# Substitutions in an antibody Fv against an S1 motif domain

Our target is the S1 motif domain of polyribonucleotide nucleotidyltransferase from Bdellovibrio bacteriovorus: GKTYKGRIVKIAEFGAFVEILPNTQGLLHISEISNERVRAVSDVLKEGEIIDVKVLEVDRSGRVKLSRK

Our starting binder is this antibody Fv: VH: EVTLKESGPALVKPTQTLTLTCTFSGFSPSTGKTEDGWIRQPPGKALEWLANISIKGDKDYNPSLKNRLTISKDTSKNQVVLTMTNMDPVDTATYYCARGYEFLLIVWGQGTMVTVSS VL: DIQMTQSPSSLSASVGDRVTITCLASEDLFSYLAWYQQKPGKAPKLLIYADDKLQSGVPSRFSGSGSGTDYTLTISSLQPEDFATYYCQQNLSYILTFGGGTKVEIK

Predicted structure:
Amino acid sequence: GKTYKGRIVKIAEFGAFVEILPNTQGLLHISEISNERVRAVSDVLKEGEIIDVKVLEVDRSGRVKLSRK
Amino acid sequence: EVTLKESGPALVKPTQTLTLTCTFSGFSPSTGKTEDGWIRQPPGKALEWLANISIKGDKDYNPSLKNRLTISKDTSKNQVVLTMTNMDPVDTATYYCARGYEFLLIVWGQGTMVTVSS
Amino acid sequence: DIQMTQSPSSLSASVGDRVTITCLASEDLFSYLAWYQQKPGKAPKLLIYADDKLQSGVPSRFSGSGSGTDYTLTISSLQPEDFATYYCQQNLSYILTFGGGTKVEIK
């Protein structure tokens, strides 16, 4: 639930992978980028960009889900 | 709560254009992530997603059918319209409209059977 | 497109049986996976979203599990009203895809 500074390490069609801590990456899904529908991830995010995100949950395989809403 | 109802022809001849209308009744809060869409199901076969339209009018189409599909909204009539060109007997199916959120299909219409034959 | 492979395509079971249906995705879904139930002549109904979260009004005998590319729907004790076809659907991508369906029939 806390906000982290994260660096975008990869852009995918469905979202962005964001490094929030050393060796810790999470998925910022396209639906979690904004309260409005985002047409394309690359229109609003770029690799290397630092953004504020918060952790929504960690799934059973240890995958971190992020939100910028 | 919201109710969705599909309407359009039950029978279409090959090569004709199909136009289906989804009419929304009742209350459903719409957000920026609400989308309305169309799904079809040939008799005895699996579901196939066709198209979505967001509240802002952003459109997404099934890539295998994209050149044949047009989705639009008529907000004055509370309607979403699907047009599918060059119909063929293989397109015979039950067509459903649905209202969703974040790419989940939450409220479905009852479906309308469309038969394509001479 | 993200391809979804469901297994089995059909199964026969008795009331009270534990039933397991599997869905395999062509790429990691990050738990963006839903399950729908469709009874003959009816529209599909959302059962489970986000892998393991029950939609409101869905009986607790239904459960979802999985991660990565492998997801499972389980019915812990099959009831007469559960004889239906079940579909998985990924909602990771805005290009939606469904599994081929699993028909659960009376043995």
């Amino acid at each position: 639930g806390k906000t982290y500074k994260g660096r975008i390490v990869k852009i995918a069609e469905f979202g962005a992978f964001v490094e929030i801590l050393p060796n810790t990456q999470g998925l910022l899904h396209i639906s979690e980028i904004s309260n409005e529908r985002v047409r394309a991830v690359s229109d609003v995010l770029k690799e290397g960009e630092i953004i504020d995100v918060k952790v929504l949950e960690v799934d059973r395989s240890g995958r971190v889900k992020l939100s910028r809403k | 709560e919201v109710t969705l109802k599909e309407s359009g022809p039950a029978l279409v001849k090959p090569t004709q254009t199909l136009t289906l209308t989804c009419t929304f009744s009742g209350f459903s809060p719409s957000t920026g992530k609400t989308e309305d869409g169309w799904i079809r199901q040939p008799p005895g076969k699996a579901l196939e997603w066709l198209a979505n339209i967001s509240i802002k009018g952003d459109k997404d189409y099934n890539p295998s059918l994209k050149n044949r599909l047009t989705i639009s909204k008529d907000t004055s009539k509370n309607q979403v319209v699907l047009t599918m060109t060059n119909m063929d007997p293989v397109d015979t199916a039950t067509y459903y409209c649905a209202r969703g959120y974040e790419f989940l299909l939450i409220v479905w219409g009852q479906g309308t059977m469309v038969t394509v034959s001479s | 497109d993200i391809q979804m492979t469901q297994s089995p395509s059909s199964l026969s079971a008795s009331v009270g049986d534990r039933v397991t249906i599997t869905c395999l995705a062509s790429e990691d879904l990050f738990s963006y996976l839903a399950w729908y139930q469709q009874k003959p002549g009816k529209a599909p109904k959302l059962l489970i979203y986000a892998d393991d979260k029950l939609q409101s009004g869905v009986p607790s005998r239904f459960s979802g599990s999985g991660s990565g590319t492998d997801y499972t729907l389980t019915i812990s004790s099959l009831q007469p009203e559960d004889f239906a076809t079940y579909y998985c659907q990924q909602n990771l991508s805005y290009i939606l895809t469904f599994g081929g369906g699993t028909k659960v029939e009376i043995k």

Antibody residues carry HC or LC, for heavy or light chain, and are numbered sequentially along each. Residues without a prefix are the target's.

Let's look at the site. The LC meets hydrophobic Phe14, Phe17 and Leu27, along with His29 and a largely basic border including Arg60, Arg63 and Lys65. The HC covers Ile30 and Ser31 in a short helix and reaches a loop bearing Arg37 and Arg39.

All structures and outcomes here are computed, with no measured affinity behind them. Each round modifies, and is compared with, the best design so far, which we call the template.

## Round 1: LC Thr92 and LC His94

We put threonine in place of LC Leu92 and histidine in place of LC Tyr94. The leucine rests on Phe14, its backbone hydrogen-bonded to His29, and the tyrosine touches Glu13.

Predicted affinity falls sharply, and we keep the start. No reliable pose emerges. Both replacements are smaller and more polar, so lost packing is plausible, but we cannot apportion blame.

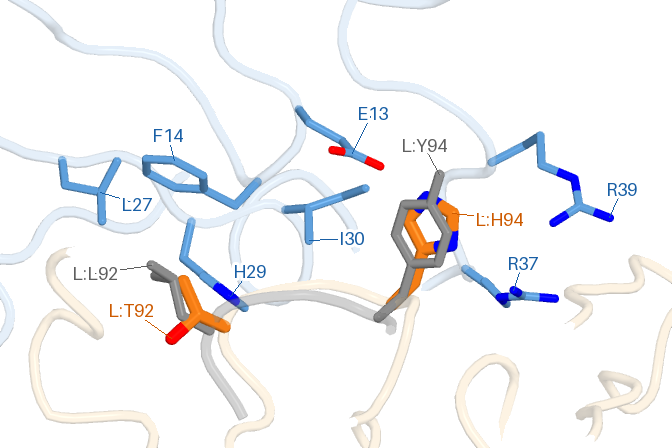
LC Thr92 and LC His94 near Glu13, Phe14 and His29, with old side chains gray, new ones orange and target residues blue. Here and below, any dashes link polar atoms that lie close in one sampled model; the text follows the consensus of the predictions, so the two can differ.

## Round 2: HC Arg54 and LC Arg31

Arginine goes in place of both HC Ser54, which grazes Arg37, and LC Ser31, which grazes Asp59 and Lys65.

Computed binding goes far down, so the template stands. The complex cannot be placed with confidence; perhaps bulky positive side chains suit these basic surroundings poorly.

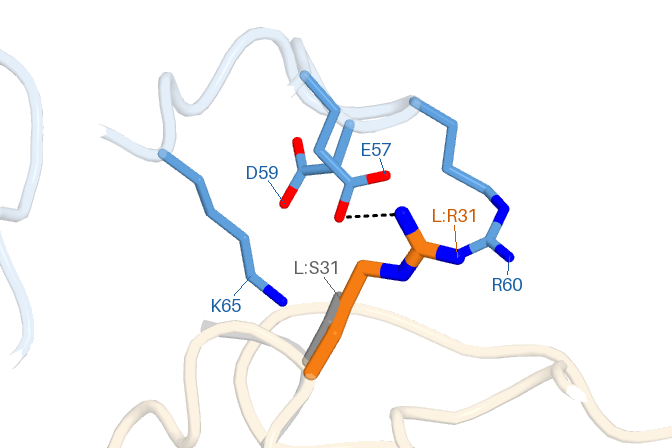
LC Arg31 with Asp59, Arg60 and Lys65.

## Round 3: LC Trp30 and LC Glu91

Now take tryptophan in place of LC Phe30 and glutamate in place of LC Asn91. The phenylalanine lies against Phe14, Phe17, Leu27 and Arg63, its backbone bonded to Lys65. The asparagine just brushes His29.

Predicted affinity rises sharply, and this becomes the template. Tryptophan keeps those contacts except Phe14, and glutamate's backbone bonds to His29. Elsewhere, among other shifts, LC Tyr32 gains Lys65 and HC Glu102 loses Lys69. The larger ring may cover the hydrophobic patch better, though neither substitution is tested alone.

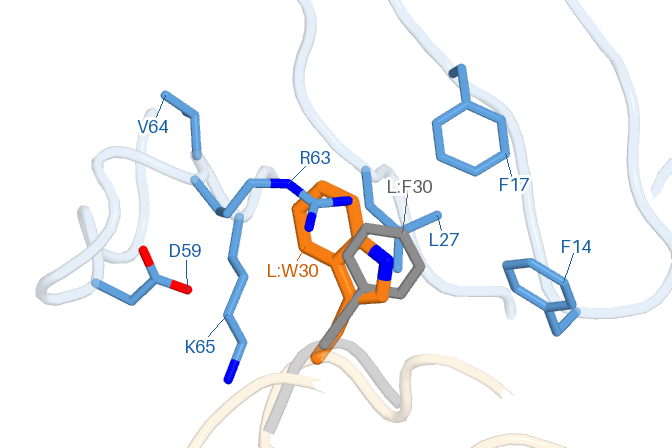
LC Trp30 with Phe17, Leu27, Arg63 and Lys65.

## Round 4: LC Tyr92

Here we try tyrosine in place of LC Leu92, the partner of Phe14 and His29.

Computed binding goes down, and leucine stays. Tyrosine retains both interactions and adds packing against His29, so the contacts don't explain the loss. Its ring may fit awkwardly.

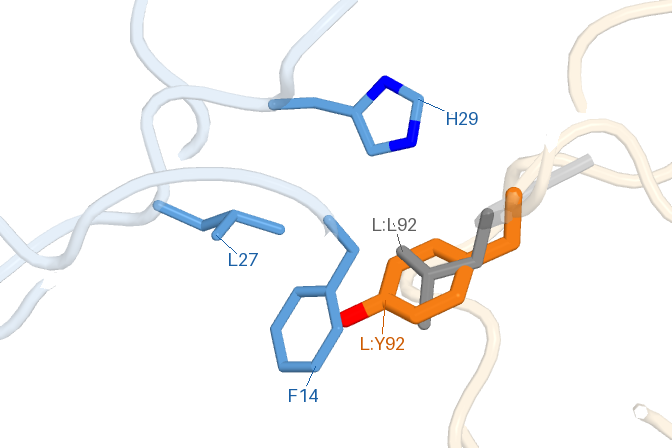
LC Tyr92 with Phe14, Leu27 and His29.

## Round 5: LC Leu32 and LC Gln94

Leucine goes in place of LC Tyr32, which touches His29 and Lys65, and glutamine in place of LC Tyr94, now lying against Ile30 and Arg37.

Predicted affinity falls, so both tyrosines remain. Leucine holds only His29, and glutamine merely skims its neighbours. Lost aromatic packing, at either position or both, probably outweighs new HC salt bridges to Arg37 and Lys69.

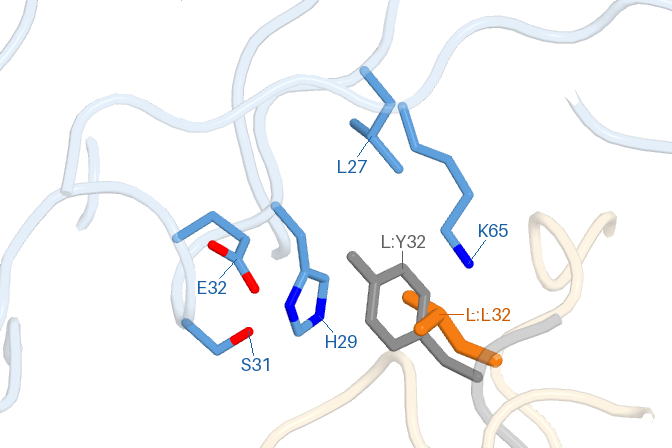
LC Leu32 with His29 and Lys65.

## Round 6: HC Asp59

Next comes aspartate in place of HC Lys59, which has no lasting target contact.

Computed binding is essentially unchanged, and we keep the template. Aspartate scarcely reaches Arg39, probably too little for the reversed charge to count.

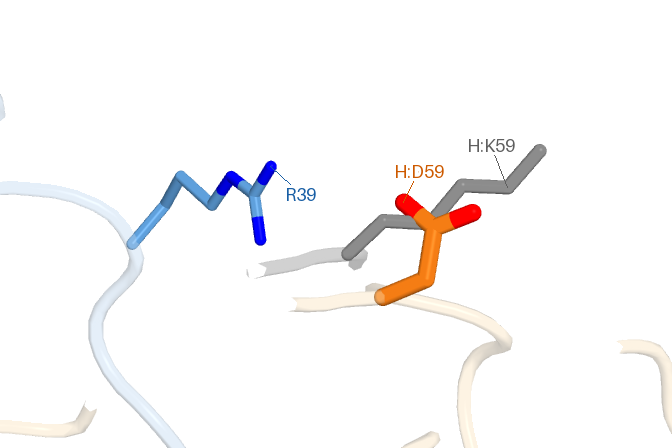
HC Asp59 with Arg39.

## Round 7: LC Ala30 and LC Arg32

We put alanine in place of LC Trp30 and arginine in place of LC Tyr32. Together, the old rings cover Phe17, Leu27, His29, Arg63 and Lys65.

Predicted affinity falls steeply, and we discard the pair. Without a trustworthy pose, we can only suspect lost aromatic surface, or repulsion from Lys65.

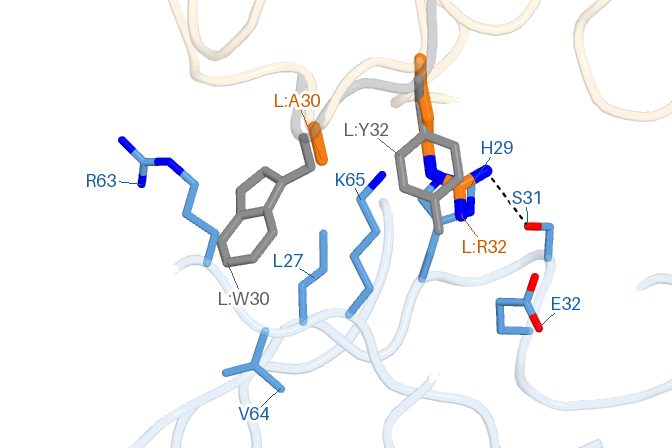
LC Ala30 and LC Arg32 with Leu27, His29, Arg63 and Lys65.

## Round 8: LC Phe28

Consider phenylalanine in place of LC Asp28, which forms a salt bridge with Arg63.

Computed binding goes down, so aspartate stays. The ring lies against Arg63, apparently a poor exchange for pairing opposite charges.

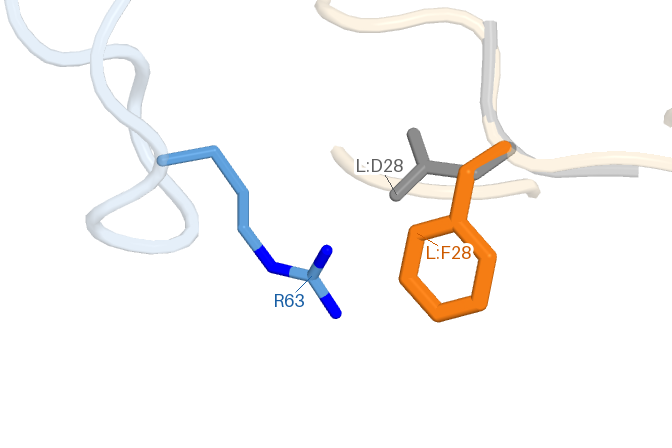
LC Phe28 with Arg63.

## Round 9: LC Met91

Now methionine goes in place of LC Glu91, whose backbone bonds to His29.

Predicted affinity rises, giving us a new template. Methionine only brushes His29, while HC Asp58 gains packing and a salt bridge with Arg37. The benefit may be indirect, or come from removing a partly buried charge; the local contacts don't explain it.

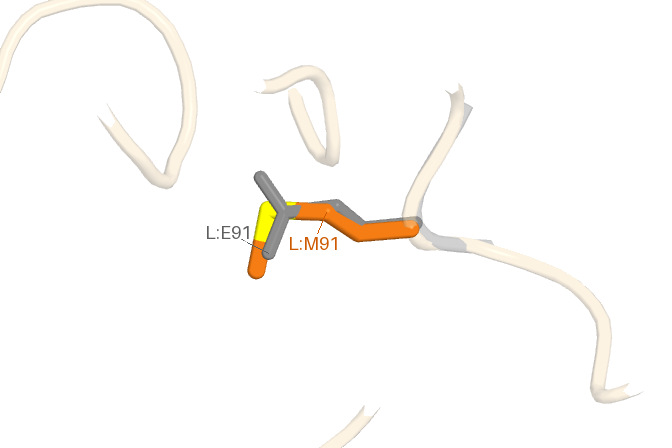
LC Met91, with no target residue close enough to draw.

## Round 10: LC Ile92

We try isoleucine in place of LC Leu92, still touching Phe14 and bonded to His29.

Computed binding holds about level, and we retain leucine. Isoleucine makes the same contacts, suggesting that either medium-sized aliphatic side chain fits.

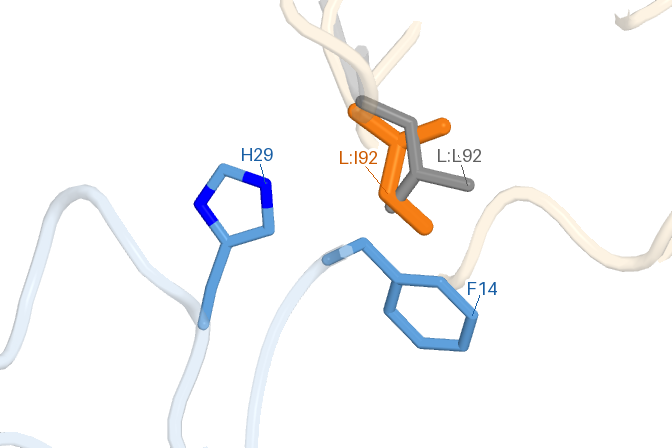
LC Ile92 with Phe14 and His29.

## Round 11: LC Gly51

Glycine goes in place of LC Asp51, a salt-bridge partner of Arg60.

Predicted affinity hardly moves, and the template stands. The bridge disappears, as does the backbone bond from LC Gly66 to Arg60. Neighbouring LC Asp52, also paired with that arginine, may suffice.

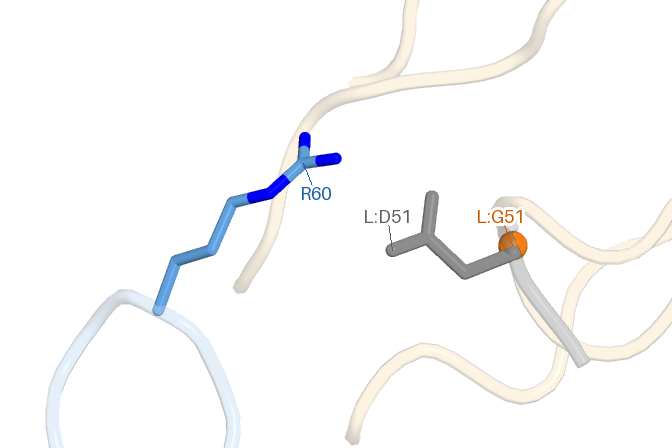
LC Gly51 with Arg60.

## Round 12: LC Glu93

Next is glutamate in place of LC Ser93, which makes no consistent target contact.

Computed binding goes up, and we carry glutamate forward. It sits near Glu13, a like charge, so the contacts offer no explanation. Longer-range attraction to this largely basic site is one possibility.

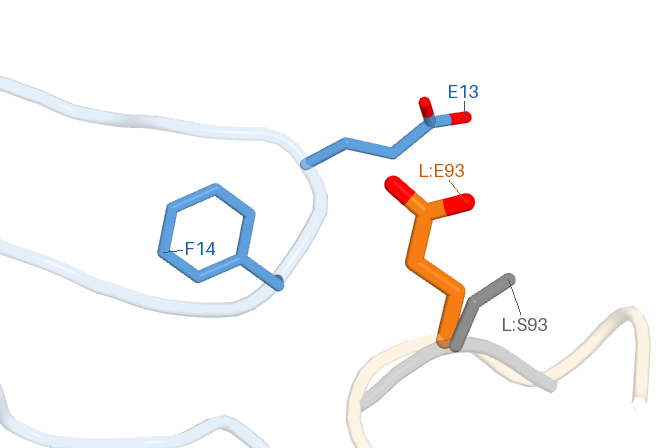
LC Glu93 with Glu13 and Phe14.

## Round 13: LC Gln28

We put glutamine in place of LC Asp28, the acid paired with Arg63.

Predicted affinity falls, and aspartate remains. Glutamine hydrogen-bonds to Arg63 but, like phenylalanine, is neutral, which suggests that the charge matters.

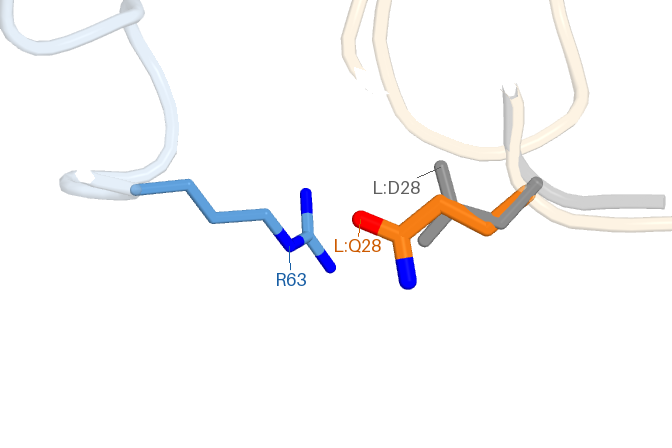
LC Gln28 with Arg63.

## Round 14: HC Gln60 and LC Tyr92

Glutamine in place of HC Asp60 joins tyrosine in place of LC Leu92. The aspartate bridges to Arg37, and the leucine meets Phe14 and His29.

Computed binding goes down steeply, and we keep neither. There is no dependable pose. Tyrosine alone is unfavorable on an earlier template, and removing an acid beside Arg37 may compound that.

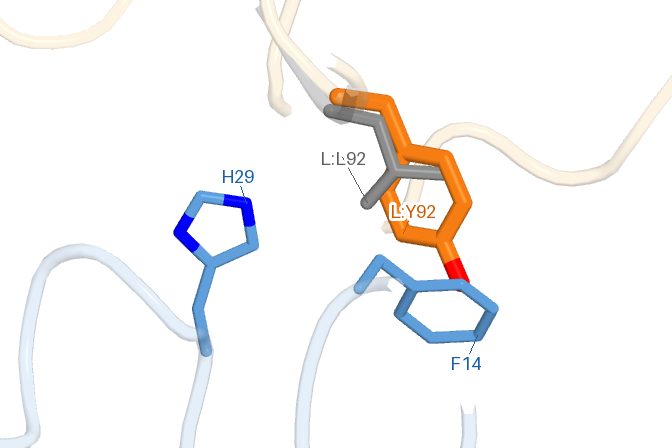
LC Tyr92 with Phe14 and His29, the variant laid onto the template's pose.

## Round 15: HC Asp102 and HC Pro103

Aspartate goes in place of HC Glu102, which touches Ser31, lies near Glu32 and again bridges to Lys69. Proline goes in place of HC Phe103, which covers His29, Ile30 and Ser31.

Predicted affinity falls, leaving the template as it is. The new residues only graze Ser31 and His29 respectively, and HC Asp58 loses its bridge to Arg39. Shorter reach or a reshaped loop could be responsible.

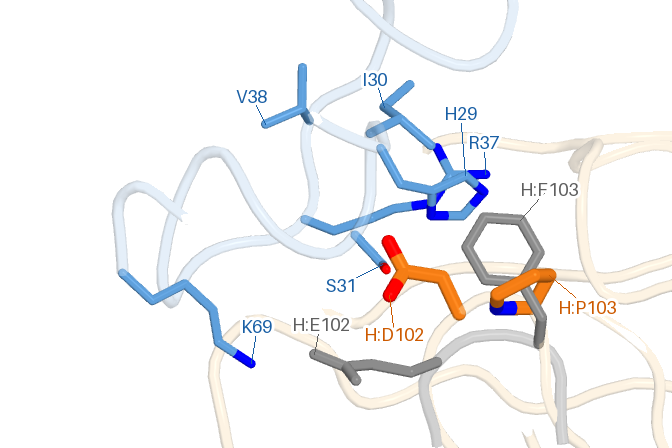
HC Asp102 and HC Pro103 with His29, Ile30, Ser31 and Lys69.

## Round 16: HC Glu58

Take glutamate in place of HC Asp58, which rests against Arg37 and bridges to both Arg37 and Arg39.

Computed binding stays much the same, and we keep aspartate. Glutamate holds Arg37 but releases Arg39, suggesting that the second bridge adds little.

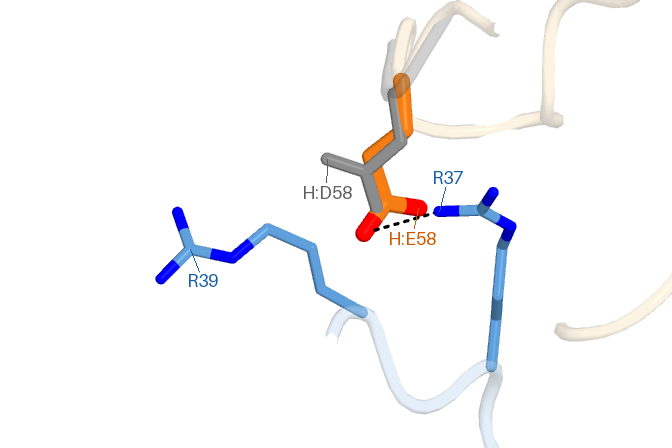
HC Glu58 with Arg37 and Arg39.

## The design with LC Trp30, LC Met91 and LC Glu93

The best design comes from round 12, with predicted affinity far above the start: VH: EVTLKESGPALVKPTQTLTLTCTFSGFSPSTGKTEDGWIRQPPGKALEWLANISIKGDKDYNPSLKNRLTISKDTSKNQVVLTMTNMDPVDTATYYCARGYEFLLIVWGQGTMVTVSS VL: DIQMTQSPSSLSASVGDRVTITCLASEDLWSYLAWYQQKPGKAPKLLIYADDKLQSGVPSRFSGSGSGTDYTLTISSLQPEDFATYYCQQMLEYILTFGGGTKVEIK

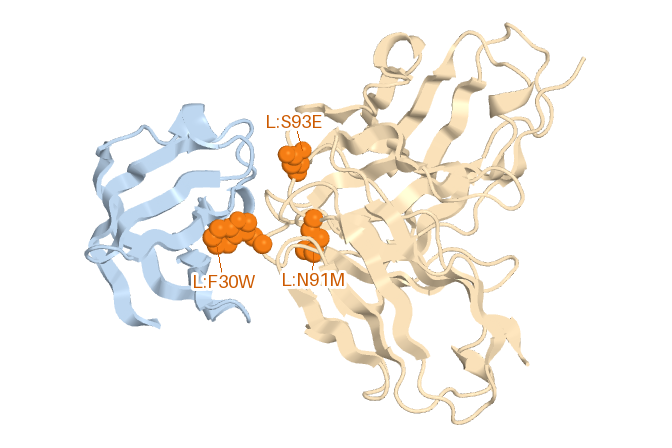
The whole complex, with target pale blue, binder pale orange and side chains that differ from the start as orange spheres.

So what does this target want? The predictions favor aromatic cover over its hydrophobic patch and adjoining helix: LC Trp30 on Phe17 and Leu27, LC Tyr32 on His29, and LC Tyr94 and HC Phe103 around Ile30, although that evidence comes from paired substitutions. They favor leucine or isoleucine at LC 92, against Phe14, and methionine over glutamate at LC 91.

Around that core, they favor acids: LC Asp28 facing Arg63, probably HC Asp60 facing Arg37, and LC Glu93, for unclear reasons. Not every charge counts, since LC 51 and HC 59 tolerate the changes tried, and HC 58 takes either acid. The predictions argue against neutralizing LC 28 or placing tyrosine at LC 92 and, less certainly, against stripping the aromatic rings or adding arginines beside the target's basic residues.